Designing a minibinder against a Mesorhizobium DUF2285 protein

This site asks a binder to cover exposed aromatic and aliphatic side chains while also accommodating the acidic and basic groups around them. Burying the former is generally favorable, but burying a charge without a partner is costly. The target is a DUF2285 domain-containing protein from Mesorhizobium, possibly a single domain of it, and the binder has 94 residues. All structures and effects on binding here come from prediction, and none from a laboratory test.

Target sequence: MPNKASAVSTHVPWSGHLTAYDREHQPIFLMLLQAWFEEAGVEEMAEILGIDPWEEPVRARDAVRSHLDRLVWQLLTTGLFKD

Starting binder: NPLNLSPVQRALLRLMISFVVLLPELGLFSALNEDDPDDPPEIAAAKRQARRIKREFKRRAKAIIDSNDSDETIERKLDELFEEMEEALAALRN

Here is the predicted structure of the unmutated complex.
């Protein structure tokens, strides 16, 4: 599914509170959670983010890591997916 | 609520969330699903065990979902599985 609202950032801006980025990309974060749980590799997870892992391998790894780290924070500190 | 999830889907999401919440607390989270060559052998072994637990509980969850039980019974069994899984992950600390 293309993300027409905004392109993903390679490095999710870190914040101690929920941001518009977190809310706008909620479906992508949920897809990453599921893919991570299913033991998907970094390439599959990068494709969820709309990044070609073969053309941009460094950006792909950085973006996947950054988004999964942000997802951990979202889940530990908020109820973003509980509504 | 932008996520219109069935009760079974919510139970599965709860299972997935448990791993993402508990593993970082234990120092065992691997964002890229890859071995980290810098991990001490003790940490690498614990991460492998966490992965085995994930696979075991995924397998058991699938069996519950694929059963001929009612949705209510499936949901209850998944809740029980969730409690057991949390205990197994917490035991990795020891």
């Amino acid at each position: 599914m293309p993300n027409k609202a905004s392109a993903v950032s390679t490095h999710v801006p870190w914040s101690g509170h929920l941001t518009a980025y977190d809310r706008e990309h909620q479906p992508i974060f949920l897809m990453l959670l599921q893919a991570w749980f299913e033991e998907a590799g970094v390439e599959e997870m990068a494709e969820i983010l709309g990044i070609d892992p073969w053309e941009e391998p460094v950006r792909a790894r950085d973006a996947v890591r950054s988004h999964l780290d942000r997802l951990v924070w979202q889940l530990l500190t908020t109820g973003l997916f509980k509504d | 609520n932008p996520l219109n999830l069935s009760p079974v889907q919510r139970a599965l999401l709860r299972l997935m969330i448990s791993f993402v919440v508990l593993l970082p607390e234990l120092g065992l989270f691997s964002a890229l699903n890859e071995d980290d060559p810098d991990d001490p052998p003790e940490i690498a072994a614990a991460k492998r065990q966490a992965r085995r637990i994930k696979r075991e509980f995924k397998r058991r969850a699938k069996a519950i979902i694929d059963s001929n039980d009612s949705d209510e019974t499936i949901e209850r069994k998944l809740d029980e599985l969730f409690e057991e899984m949390e205990e197994a992950l917490a035991a990795l600390r020891n």

The binder's first helix lies against target L33, W36, F37 and L75. The following loop reaches target V42, R61, V64, R65 and L68, and the second helix offers basic side chains to target E38 and E39. Each trial edits the parent sequence, meaning the best design so far, and is compared with it.

The first trial changes I to T at position 17, where the isoleucine in the first helix packs against target L75. Predicted affinity stays near baseline, and the parent is kept. Threonine still touches L75, so a smaller branched side chain seems adequate here.

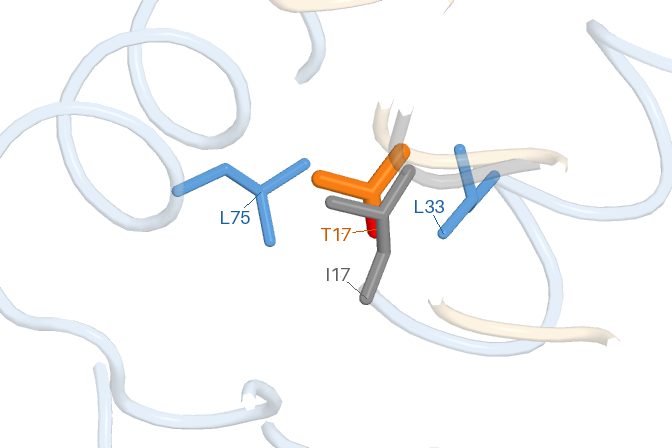
I to T at position 17 near target L33 and L75, with the old side chain gray, the new one orange and target residues blue. Here and below, any dashes link polar atoms that lie close in one sampled model; the text counts only contacts that most of the models share.

Trial 2 changes N to H at position 1, F to Q at position 29 and E to D at position 34. These loop residues respectively touch target D83, pack on target W36 and V72, and form a salt bridge with target R61. The combination strongly disfavors predicted binding and is dropped. No reliable pose emerges. Losing an aromatic ring or shortening the acid could each hurt, but their effects cannot be separated.

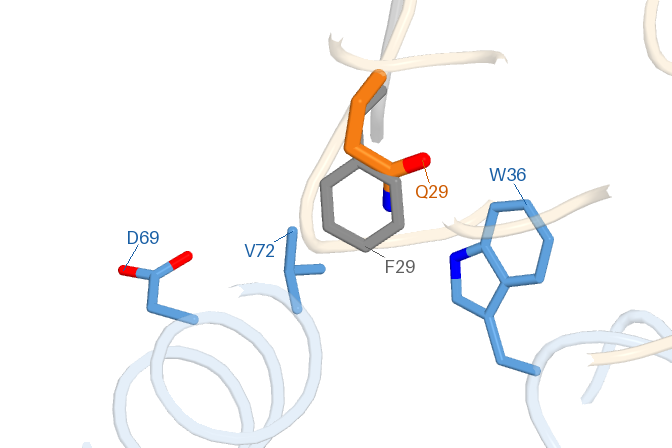
F to Q at position 29, with target W36, D69 and V72.

Trial 3 changes L to N at position 23, a first-helix leucine resting on target W36. This sequence is predicted to bind far more loosely and is discarded. Its placement on the target is uncertain, but a small polar amide is probably a poor substitute for leucine against the indole ring.

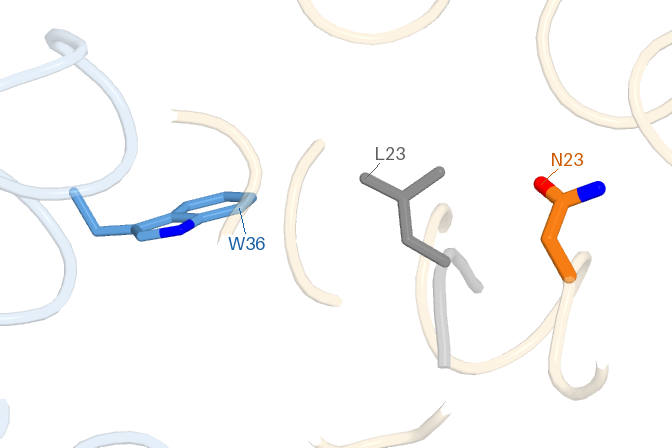
L to N at position 23 beside target W36, with the variant laid onto the parent's pose.

Trial 4 changes L to Y at position 3, L to N at position 32 and R to F at position 51. Binder L3 touches target L30, binder L32 packs among target V42, V64 and R65, and binder R51 only grazes target E39. The prediction suggests poorer binding, so the parent stands. There is no trustworthy pose to inspect. Making position 32 polar is a plausible cause, though either other edit may contribute.

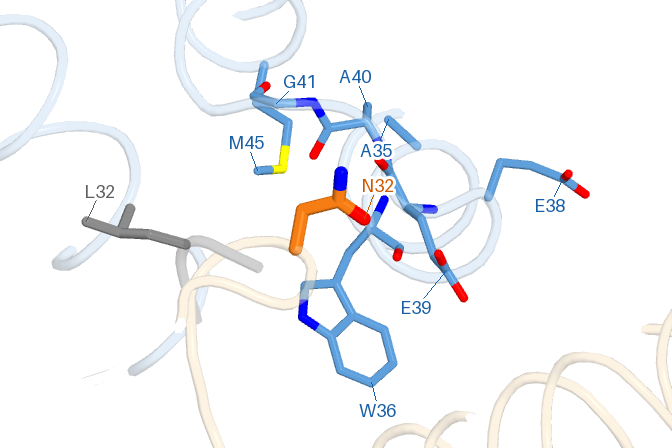
L to N at position 32, with target residues including W36, E39, A40 and M45.

Trial 5 changes A to P at position 31, a loop alanine touching target R65 and L68. Think of this as a predicted upgrade to binding, and it becomes the parent. Proline keeps the L68 contact and adds no new partner. Its ring restricts the backbone, so it may help by holding the loop in a shape suited to the target.

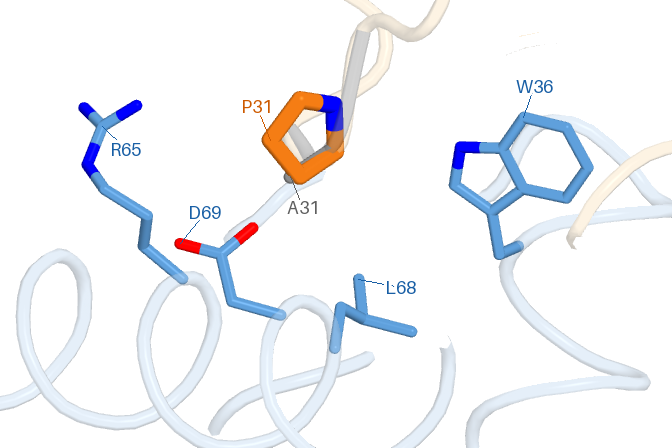
A to P at position 31, with target W36, R65, L68 and D69.

Trial 6 changes S to A at position 18, L to V at position 23 and E to H at position 25, all in the first helix. The serine has no steady target contact, the leucine lies on target W36, and the glutamate touches target L76. The edits are expected to make binding much worse and are not kept. None of the new residues holds a steady contact. Valine may be too short to reach W36, although this trial does not isolate it.

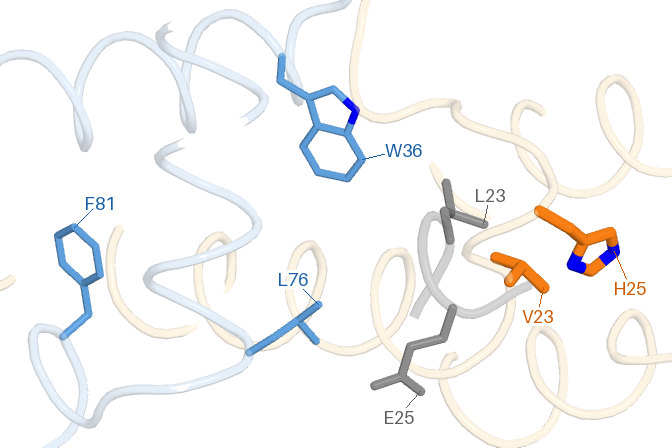
L to V at position 23 and E to H at position 25, with target W36, L76 and F81.

Trial 7 changes L to Y at position 23, L to H at position 32 and K to R at position 58. The leucines sit on target W36 and the target V42, V64 and R65 patch, respectively, while the lysine packs on target F37 and pairs with target E38. Predicted affinity falls far below baseline, and the parent remains. The pose shifts, and neither the tyrosine nor the histidine makes steady contact. Arginine keeps the lysine's partners and adds a hydrogen bond to the F37 backbone, so the lost leucines are the likelier problem.

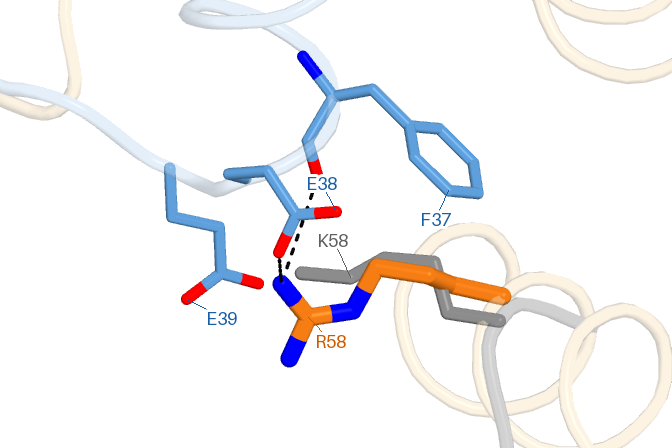
K to R at position 58, with target F37, E38 and E39.

Trial 8 changes only L to F at position 32, the loop leucine among target V42, V64 and R65. This strongly disfavors predicted binding and is set aside. Phenylalanine keeps those neighbors and also reaches target R61, while binder K54 loses its hydrogen bond to the target F37 backbone. Hydrophobicity alone appears insufficient, and the rigid ring may fit less well than leucine.

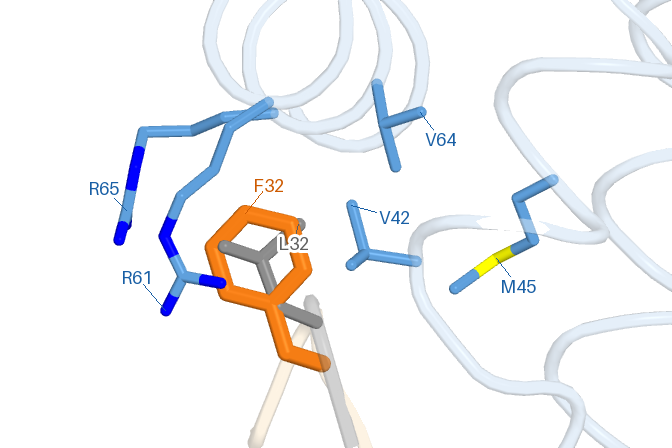
L to F at position 32, with target V42, M45, R61, V64 and R65.

Trial 9 changes E to Y at position 86, in the third helix and without steady target contact. The sequence is predicted to bind much more loosely and is dropped. Tyrosine makes no steady contact either. Elsewhere, binder L15 leaves target F37, and binder K54 replaces binder R55 in pairing with target E39. These changes do not clearly explain so large a loss.

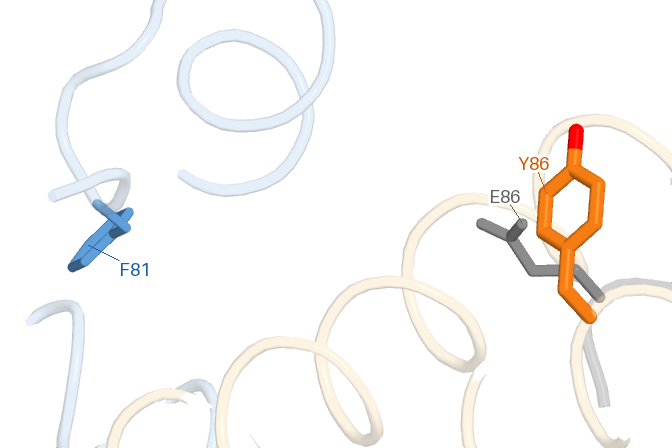
E to Y at position 86, with target F81.

Trial 10 changes M to P at position 16, where methionine packs on target L33, Q34 and F37. The prediction points to far poorer binding, and the parent stays. No dependable pose is found. Proline lacks both methionine's reach and a backbone NH, so it likely removes packing and disturbs the first helix at once.

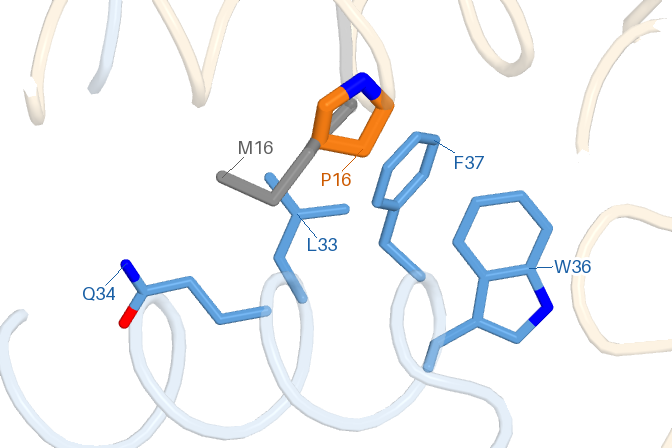
M to P at position 16, with target L33, Q34, W36 and F37.

Trial 11 changes F to A at position 19, K to R at position 58 and F to A at position 82. Binder F19 packs on target W36 and F37, binder K58 meets target F37 and E38, and binder F82 has no steady target contact. The set is a predicted upgrade, and all three edits carry forward. Alanine 19 still touches both target rings. Arginine packs on F37 and E38, with a hydrogen bond to the E38 backbone replacing the salt bridge, and alanine 82 remains out of contact. Binder R51 gains a salt bridge with target E39, while binder V20 loses target V72 and L75. Less bulk at position 19 may let the helix settle differently, but no single edit can take the credit.

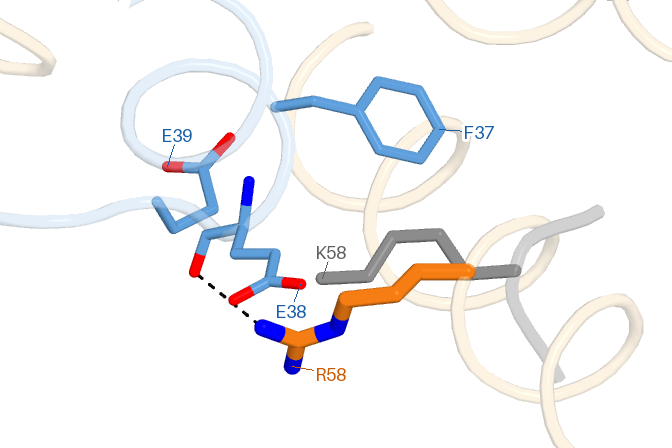
K to R at position 58, alongside target F37, E38 and E39.

Trial 12 changes L to K at position 32, which now packs on target R61, V64 and R65. The edit is expected to make binding far worse and is discarded. The binder has no well-defined pose. Lysine would bring positive charge between target arginines and give up leucine's compact nonpolar shape, which fits the earlier losses at this position.

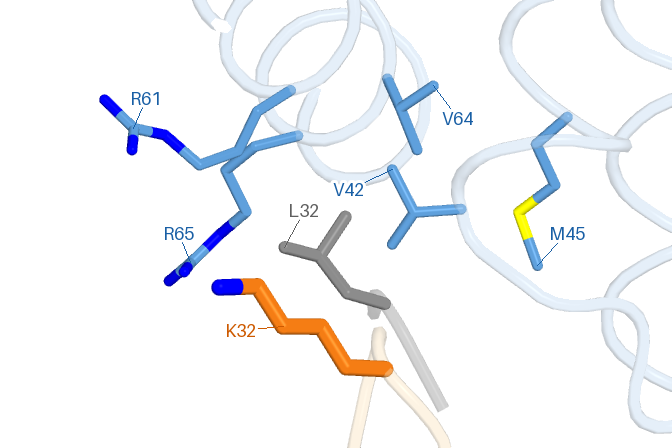
L to K at position 32, with target V42, M45, R61, V64 and R65.

Trial 13 changes E to Y at position 34, the loop's salt-bridge partner for target R61. Against the parent, predicted affinity drops sharply, and the glutamate stays. The pose is again unresolved. Tyrosine cannot supply the negative charge, suggesting that a well-placed carboxylate helps secure this loop.

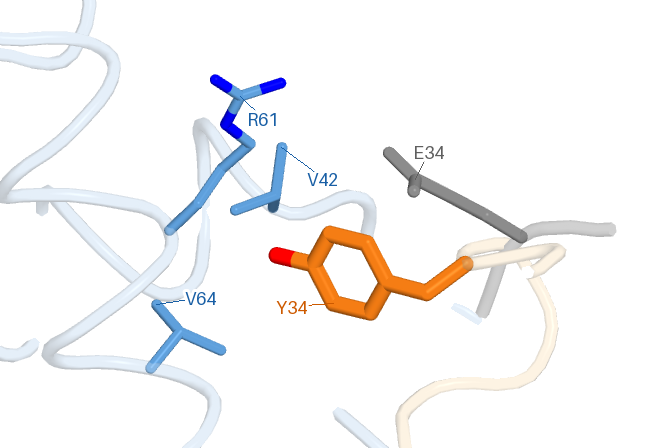
E to Y at position 34, with target V42, R61 and V64.

Trial 14 changes P to A at position 31, returning the proline on target L68 to its starting identity. This disfavors predicted binding, so proline is retained. Alanine touches target R65 as well as L68, yet fares worse, which supports the idea that loop shape matters more here than an added contact.

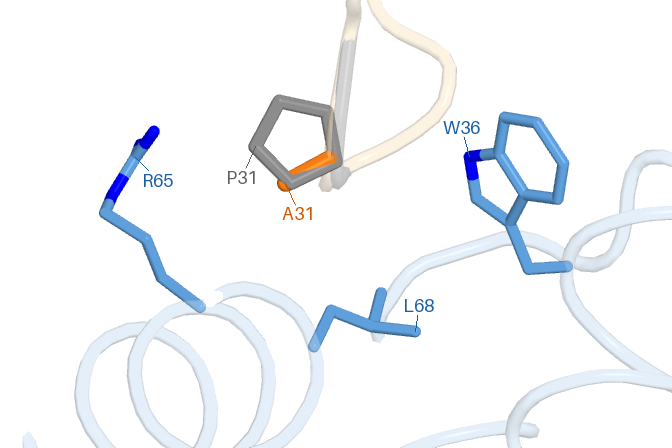
P to A at position 31, with target W36, R65 and L68.

Trial 15 changes P to V at position 24, a first-helix proline packed on target V72. The sequence is predicted to bind more tightly and becomes the parent. Valine only brushes target V72 and L76. Elsewhere, binder L3 gains target Q26, binder L5 gains target L30, and binder V20 trades target L33 for L75, which binder V21 leaves. Restoring a backbone NH may let the helix sit more comfortably, since valine's own contacts explain little.

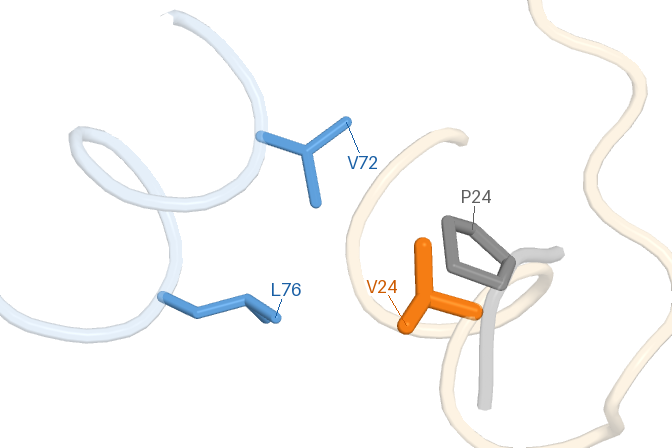
P to V at position 24, with target V72 and L76.

Trial 16 changes L to S at position 23, P to V at position 31 and E to N at position 34. The old residues respectively touch target W36, pack on target R65 and L68, and pair with target R61. The calculation suggests poorer binding, and the parent is kept. Serine and asparagine make no steady contact, valine keeps only L68, and binder L32 slips off target R61 and V64. Lost packing, rigidity and charge could all contribute.

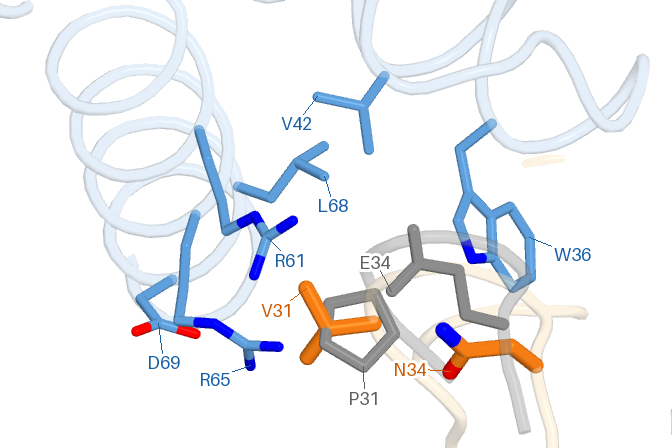
P to V at position 31 and E to N at position 34, with target residues including R61, R65 and L68.

Trial 17 changes L to Y at position 15, a first-helix leucine against target F37. This is a predicted downgrade and is not adopted. Tyrosine keeps the F37 contact, but binder A19 and L23 both lose target W36, despite some gains in the loop and second helix. The larger ring may nudge the first helix off the tryptophan.

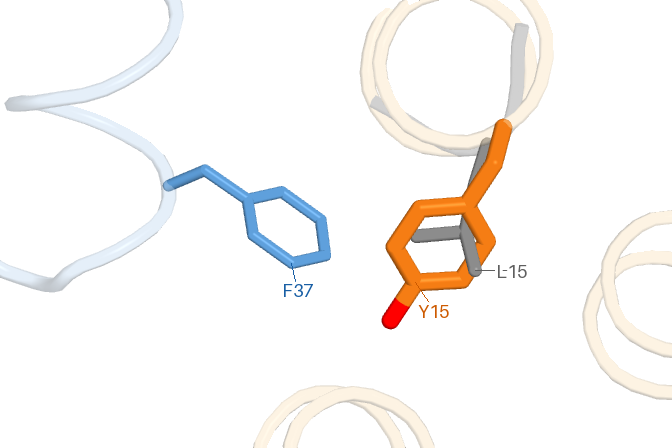
L to Y at position 15, with target F37.

The best design overall comes from trial 15. It carries F to A at position 19, P to V at position 24, A to P at position 31, K to R at position 58 and F to A at position 82. It is predicted to bind far better than the start, with a confidently modelled interface.

Final binder: NPLNLSPVQRALLRLMISAVVLLVELGLFSPLNEDDPDDPPEIAAAKRQARRIKREFRRRAKAIIDSNDSDETIERKLDELAEEMEEALAALRN

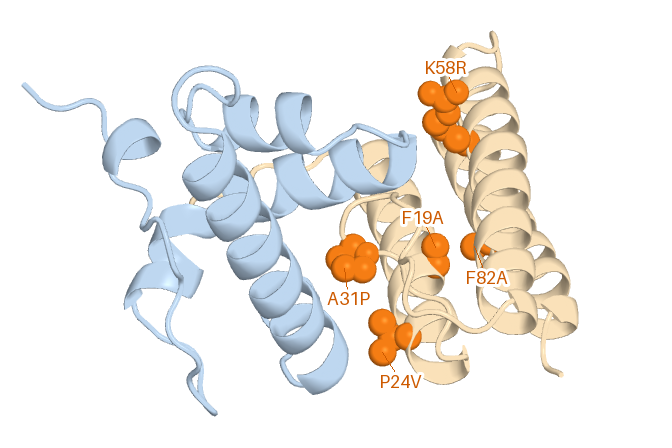
The final complex, with the target pale blue, the binder pale orange and side chains that differ from the start as orange spheres.

The predictions favor nonpolar cover for target W36 and F37, supplied by binder L15, M16, A19, V20, L23 and F29. Leucine is preferred at positions 15 and 23, while alanine suffices at 19 alongside its companion edits. Position 17, on target L75, tolerates threonine. In the loop, the predictions favor proline at 31 against target L68, leucine at 32 among target V42, R61, V64 and R65, and glutamate at 34 to pair with R61. Binder S30 and N33 hydrogen-bond to target W36, and basic residues at 54, 55 and 58 meet target E38 and E39, although only 58 among these is varied.

The predictions argue against proline at helical positions 16 and 24, polar replacements at 23, aromatic or charged replacements at 32, and tyrosine at 15 or 34. Even the outlying position 86 is sensitive to tyrosine. Overall, they favor a regular helix and a constrained loop with closely fitting side chains over added bulk.